# Sequence variants of a nanobody against a DUF2007 protein

The starting design is a 126-residue nanobody modelled against a DUF2007 domain-containing protein from Actinomycetota. Its framework and first two binding loops lie along a target helix, while its long third loop, CDR3, pairs with a target strand.

Target sequence: MGILQKFYALISKGPPADPNQPVELIVVSGPSGPMTLATLREAGFNAVGHETYNVLSRTTTDFRILVPRHEVERASELLNTIL

Starting nanobody: QVQLVESGGGLVQPGGSLRLSCAASGFTFSNYIMNWVRQPPGKGLEWVSGISQDGSITTYADSVEGRFTIIRDNDKKMVYLQMTSLKTEDTAVYYCAKDIFFILRGGRLEVRIPSEGQGTQVTVSS

In silico complex, binder last:
Amino acid sequence: MGILQKFYALISKGPPADPNQPVELIVVSGPSGPMTLATLREAGFNAVGHETYNVLSRTTTDFRILVPRHEVERASELLNTIL
Amino acid sequence: QVQLVESGGGLVQPGGSLRLSCAASGFTFSNYIMNWVRQPPGKGLEWVSGISQDGSITTYADSVEGRFTIIRDNDKKMVYLQMTSLKTEDTAVYYCAKDIFFILRGGRLEVRIPSEGQGTQVTVSS
């Protein structure tokens, strides 16, 4: 089981248990954001994304991707296949 | 202000044991998943272990599973990492963290945490 899957078991199986609560899946570079979202949505995930300014650099924009809690383990499996 | 104070590191021989502690303040501790991450010499951060808000779920990186145990005490706002059967590859600065960011860059998974603690050095050497 990949690192992302192990980490996201804490989120999906631990309290609180709102299955529709958006949770962070991954941060990518700003230019990679739209393609990564499209890949997740094509695979059937309800992924959303937005700017996150302070993760990689205070001077660049990164792209934070979120999925519903109940999707996070399965989405992390997809990401592990492309790592 | 969020503060995380790590302690309990040191020099041990391979096969030895250590218990790391993390004292938390400045946030509602019981509302957060807590994690240990580590930075080996000359390398990036890697996630080691995590524990759910009430302590009911624990997870471990494959490299430490069966050897490390994460524990939390919500009354004392403490997180611990009990380490046994230590190996030289466990040598690192260890940090506790409430927020973890996974970053996919160039096909590699990177870990980032806010600068909220100083870390504690663990050195496993004969």
């Amino acid at each position: 089981m990949g690192i992302l899957q192990k980490f996201y078991a804490l989120i999906s199986k631990g309290p609180p248990a709102d299955p529709n609560q958006p949770v962070e899946l991954i941060v990518v570079s700003g230019p990679s954001g739209p393609m990564t979202l499209a890949t997740l949505r094509e695979a059937g995930f309800n992924a959303v994304g937005h700017e996150t300014y302070n993760v990689l650099s205070r001077t660049t924009t990164d792209f934070r991707i979120l999925v519903p809690r109940h999707e996070v383990e399965r989405a992390s499996e997809l990401l592990n296949t492309i790592l | 202000q969020v503060q995380l104070v790590e302690s309990g590191g040191g020099l041990v021989q391979p096969g030895g044991s250590l218990r790391l502690s993390c004292a938390a303040s400045g946030f509602t501790f019981s509302n957060y998943i807590m994690n240990w991450v580590r930075q080996p010499p000359g390398k990036g951060l890697e996630w080691v272990s995590g524990i759910s808000q009430d302590g009911s779920i624990t997870t471990y990186a494959d490299s430490v599973e069966g050897r490390f145990t994460i524990i939390r005490d919500n009354d004392k706002k403490m997180v611990y990492l009990q380490m046994t059967s230590l190996k030289t590859e466990d040598t690192a600065v260890y940090y506790c963290a409430k927020d973890i960011f996974f970053i996919l860059r160039g096909g590699r998974l990177e870990v980032r945490i806010p600068s909220e603690g100083q870390g504690t050095q663990v050195t496993v050497s004969s």

All structures and outcomes here are computed predictions, plausible but untested by experiment. Numbering is sequential along each chain and follows no antibody scheme.

On the helix, binder I33, W47, I57, T59, I100, F102 and L109 cover a largely nonpolar surface that includes target I3, L4, F7, L10 and I11. Binder D62 and E65 form salt bridges with target K6. On the strand, binder F102 and L104 make backbone hydrogen bonds with target V27. Each variant is compared with the parent sequence, meaning the best design up to that point.

## 1. I103Y and L109Y

The variant with I103Y and L109Y comes out behind in the prediction. In the parent sequence, binder I103 rests against target V27, V55 and L56, and binder L109 against target L4. Tyrosines may be too bulky here, but the variant cannot be placed reliably, so their contacts are unknown.

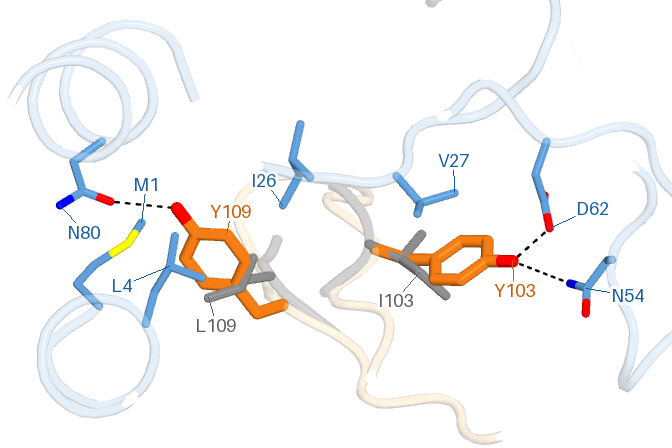
L109Y and I103Y, with old side chains gray and new ones orange, near target L4, I26 and V27 in blue. Here and below, any dashes link polar atoms that lie close in one sampled model; a bond that most other predictions lack is treated as absent in the text.

## 2. G50N and I103P

Combining G50N with I103P puts the design far behind in the prediction. Binder G50 originally grazes target L10, and I103 sits between the strand-pairing residues. Asparagine could crowd the helix and proline could distort the pairing, although no dependable structure is available to check.

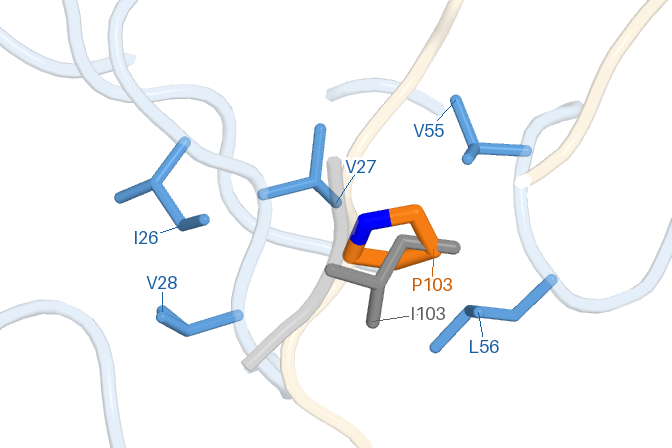
I103P, overlaid on the parent's pose, near target V27, V55 and L56.

## 3. G50I and Q53M

With G50I and Q53M, the nanobody falls behind in the prediction. The original residues only brush target L10 and P15, respectively. The variant's placement is uncertain, but a branched side chain may fit poorly where glycine lets the helix approach.

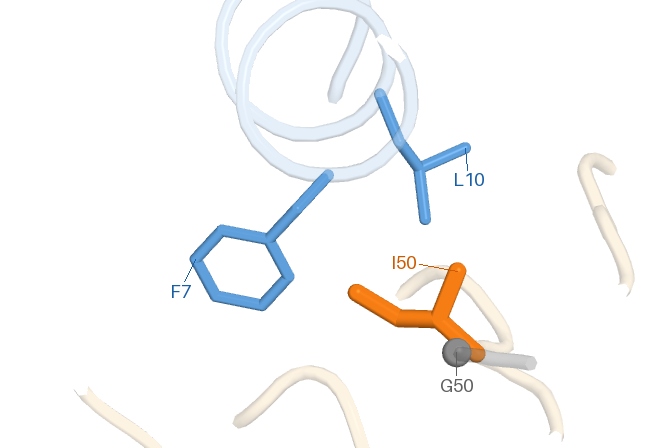
G50I beside target F7 and L10.

## 4. F101H and F102I

F101H and F102I come out far ahead in the prediction, and both enter the parent sequence. Binder F101 hardly reaches target E24 and V55, whereas histidine contacts both and hydrogen bonds to E24. Binder I102 loses target I3 but keeps L4, F7 and the V27 backbone bond. A polar partner for the glutamate plausibly explains the gain, though neither mutation is tested alone.

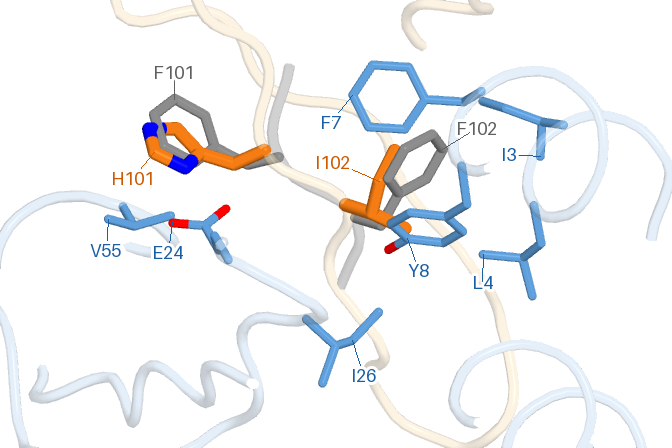
F101H and F102I among target L4, F7, E24 and V55.

## 5. I57P and T58D

The pair I57P and T58D moves ahead in the prediction and is carried forward. Binder P57 keeps the contact with target K13 but loses L10, and position 58 has no lasting contact before or after. Binder W47 and R105 also release target I3 and L56, respectively. These losses do not explain the gain, which might reflect a better-shaped loop.

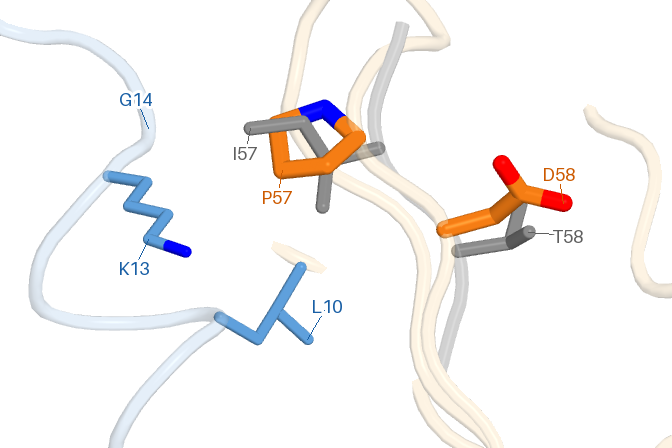
I57P and T58D near target L10, K13 and G14.

## 6. H101Y and R108E

H101Y with R108E lands far behind in the prediction. Binder Y101 only skims target E24 and L56, without histidine's hydrogen bond, and E108 loses arginine's faint contact with target L83. The larger ring may suit E24 poorly, although the charge reversal could also matter.

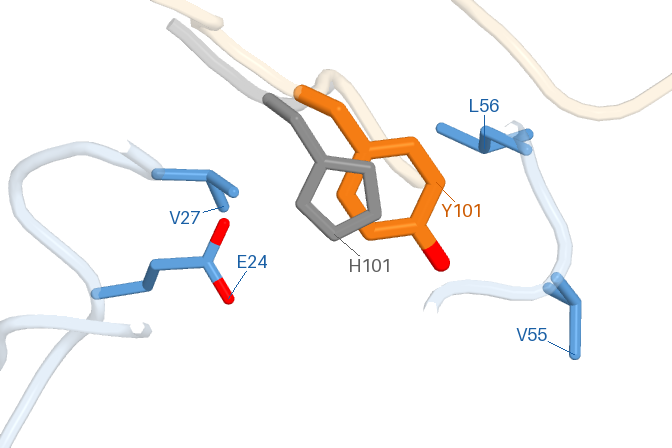
H101Y beside target E24, V55 and L56.

## 7. G50D and L104Q

The prediction places G50D and L104Q far behind the parent sequence. There, binder L104 nestles among target I26, V28 and L83, while G50 lies near target L10. The variant has no reliable pose, but both mutations would bring polar groups toward nonpolar surfaces, probably at a cost.

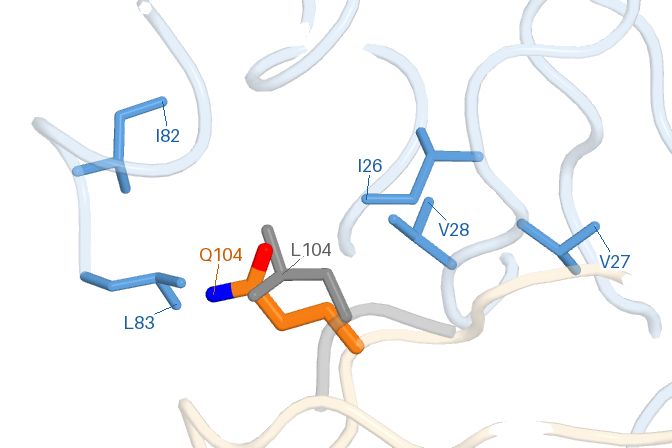
L104Q, overlaid on the parent's pose, near target I26, V28 and L83.

## 8. I102F and L104Y

Together, I102F and L104Y come out far behind in the prediction. Binder F102 regains target I3, and other helix contacts return. Binder Y104 adds a backbone bond to target S29 but loses I26 and V28, while binder L109 leaves target L83. Poorer packing beside the strand may outweigh the additions.

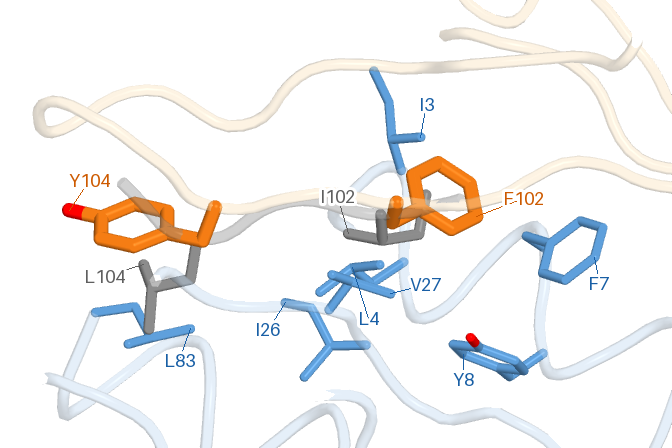
I102F and L104Y among target I3, F7, I26 and L83.

## 9. P57A and L109V

Introducing P57A and L109V leaves the design far behind in the prediction. Binder A57 gives up target K13 and just grazes L10, while position 109 switches from target L83 to M1. The smaller side chains may cover the surface less well, despite a new salt bridge between binder R105 and target D62.

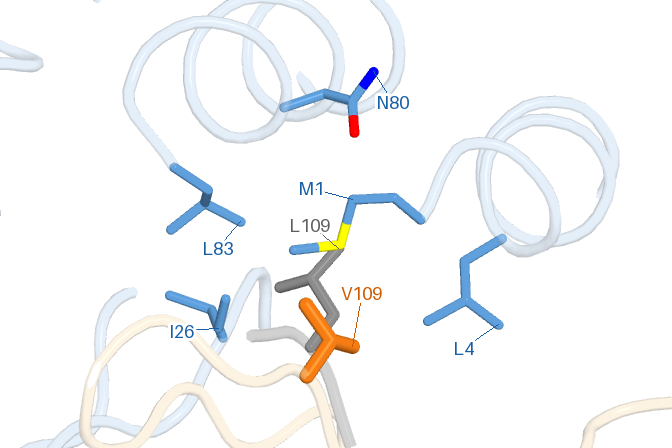
L109V near target M1, L4 and L83.

## 10. I102P and L104I

The I102P and L104I variant falls far behind in the prediction. Both original residues bond to the backbone of target V27. Proline lacks an amide hydrogen and could break this pairing, an inference from chemistry because the modelled complex is unreliable.

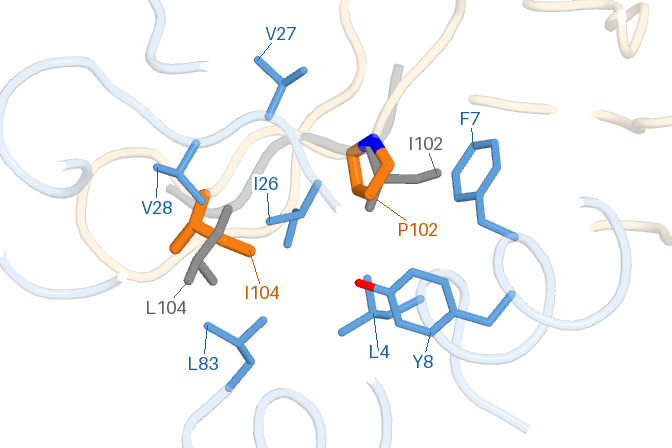
I102P and L104I near target F7, I26 and V27.

## 11. Q53E and L109W

Q53E and L109W end up far behind in the prediction. Binder Q53 hydrogen bonds to the backbone of target P15 in the parent sequence; glutamate, which lacks a side-chain donor, loses that bond. Binder W109 lies against target L4 and I26 instead of L83. Either change could be responsible, even though helix contacts are gained elsewhere.

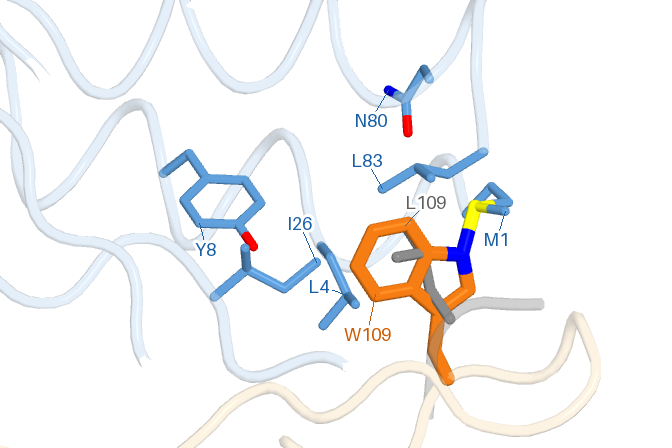
L109W among target L4, I26 and L83.

## 12. I100L and I102M

With I100L and I102M, the design comes out far behind in the prediction. Both binder residues still meet target F7, and M102 retains target L4 and the V27 bond. Elsewhere, binder L109 loses target L83 while other contacts form. The contacts offer no clear explanation for so large a drop.

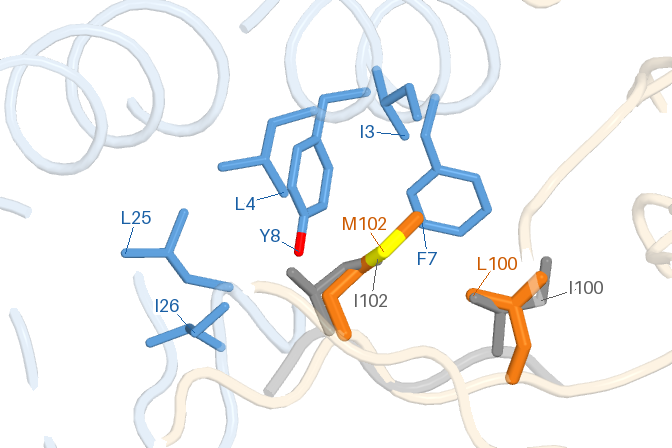
I100L and I102M beside target L4, F7 and Y8.

## 13. L104R and V111L

L104R with V111L trails the parent sequence in the prediction. Binder R104 keeps target I26, L83 and the V27 bond but loses V28, and binder L111 loosens the contact with target L4. Binder T59 also releases target K6. Arginine's aliphatic stem may replace leucine only in part.

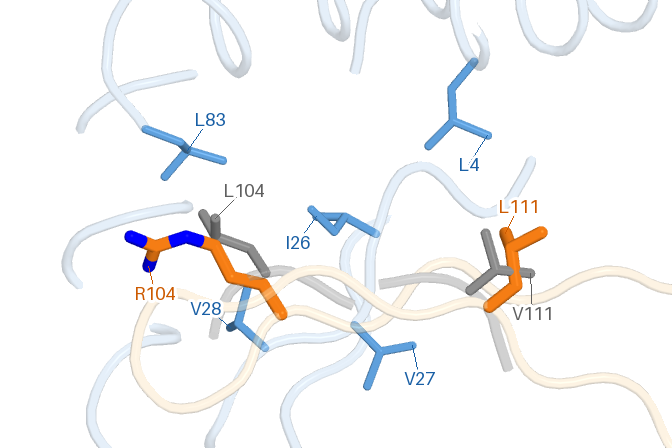
L104R and V111L near target L4, V28 and L83.

## 14. D54E and R108D

The prediction puts D54E and R108D behind. Binder D54 and R108 lightly touch target P15 and L83, respectively, and neither replacement holds a steady contact. Such marginal losses explain little; altered charge or loop shape may contribute.

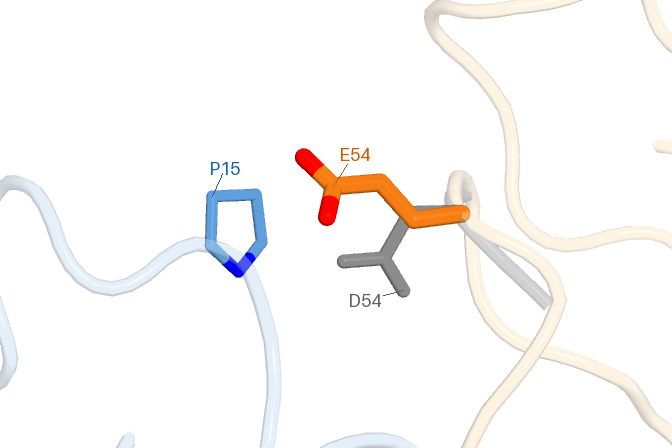
D54E near target P15.

## 15. L104G and L109E

L104G and L109E drop the design far behind in the prediction. Glycine removes the binder side chain that meets target I26, V28 and L83, and glutamate puts a charge in place of another L83 contact. No trustworthy pose emerges, consistent with a need for nonpolar cover here.

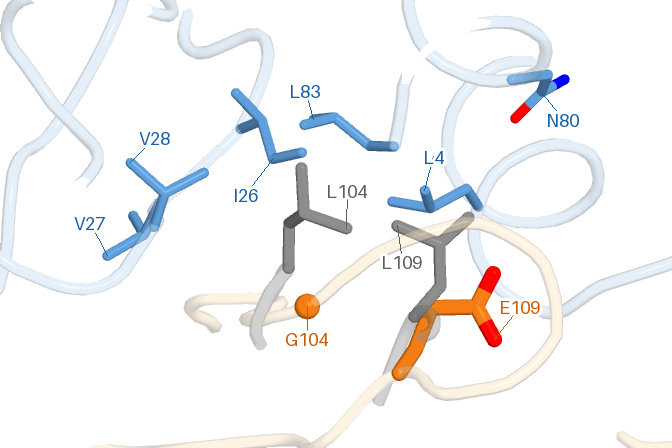
L104G and L109E near target I26, V28 and L83.

## 16. I102F and R105S

Paired with R105S, I102F comes out ahead in the prediction, and both mutations join the parent sequence. Binder F102 adds target I3 to its contacts. Binder S105 brushes target S29 and removes a positive charge that sat near target R58. Binder W47, S52 and P57 gain helix contacts, while L109 loses target L83. Fuller helix coverage and less repulsion may both help. The result also points toward L104Y as the liability in variant 8.

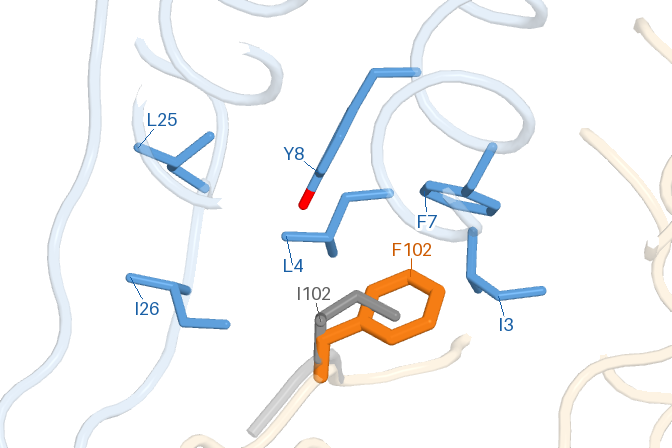
I102F beside target I3, L4 and F7.

## 17. P57Q and I100V

The variant carrying P57Q and I100V is far behind in the prediction. Binder Q57 retains target K13 but loses L10, while V100 still meets target F7. Binder S52 and T59 lose their hydrogen bonds to the backbone of target L10 and K6, suggesting a looser fit along the helix.

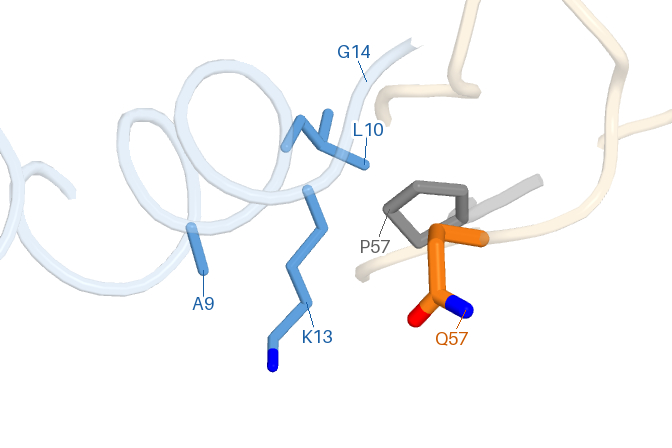
P57Q near target L10 and K13.

## 18. G50S and L104I

G50S and L104I come out behind in the prediction. Binder S50 reaches target F7, but W47 loses that contact, and binder S52 and T59 lose their helix hydrogen bonds. Binder I104 preserves the strand pairing but misses target V28. Even these modest changes in shape appear to disturb the fit.

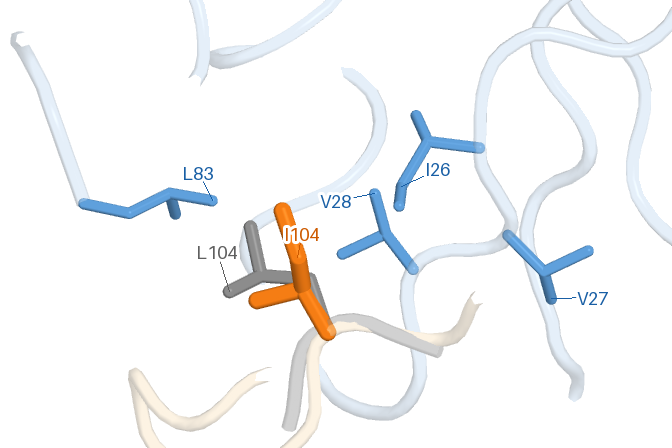
L104I among target I26, V28 and L83.

## 19. S105M and G106E

With S105M and G106E, the nanobody falls behind in the prediction. Both original residues lie lightly against target S29; afterward, binder M105 grazes target L56 and E106 has no steady partner. Binder L104 loses its backbone bond to target S29, which may outweigh binder I103's added contacts with target V55 and L56.

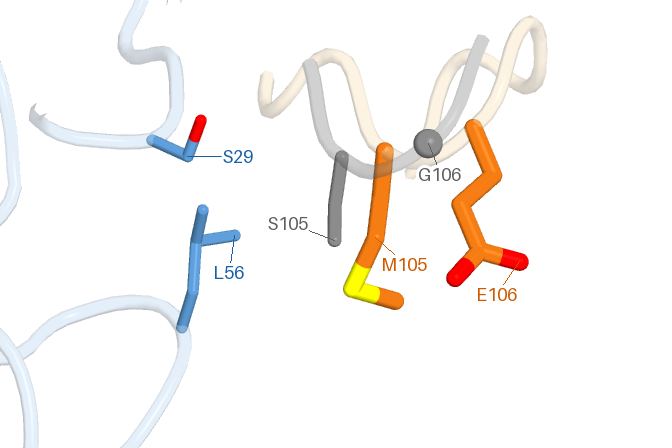
S105M and G106E near target S29 and L56.

## The resulting design and what the target favors

Variant 16 is the best design overall and comes out far ahead of the start in the prediction. It carries I57P, T58D, F101H and R105S, with position 102 restored to phenylalanine.

Final nanobody: QVQLVESGGGLVQPGGSLRLSCAASGFTFSNYIMNWVRQPPGKGLEWVSGISQDGSPDTYADSVEGRFTIIRDNDKKMVYLQMTSLKTEDTAVYYCAKDIHFILSGGRLEVRIPSEGQGTQVTVSS

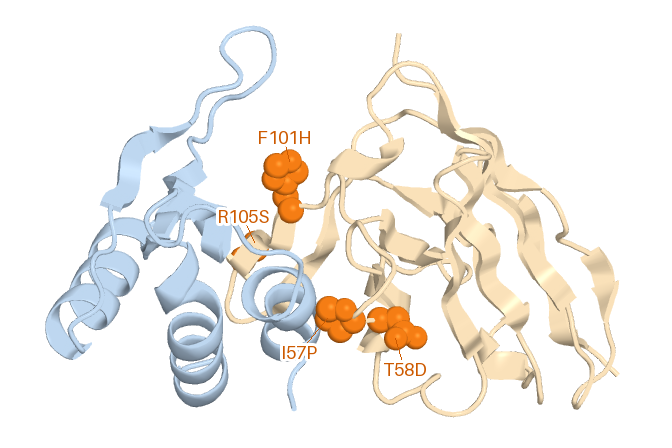
The final complex, with the target pale blue, the binder pale orange and side chains that differ from the start as orange spheres.

Along the helix, the predictions favor nonpolar cover from binder I33, W47, P57, I100 and F102, with isoleucine also workable at 102. Polar contacts border this patch: binder S52 bonds to the backbone of target L10, and binder T59, Y60, D62 and E65 engage target K6.

Along the strand, they favor backbone pairing from binder positions 102 and 104 to target V27, extended from 104 to target S29. The preferred binder side chains are histidine at 101 for target E24, leucine at 104 for target I26, V28 and L83, isoleucine at 103, leucine at 109 and a small, neutral serine at 105.

The predictions disfavor proline in the pairing segment, any tested replacement of binder G50 or L104, and acidic residues at binder positions 108 and 109. Because every variant changes two residues, these preferences for individual positions remain inferences.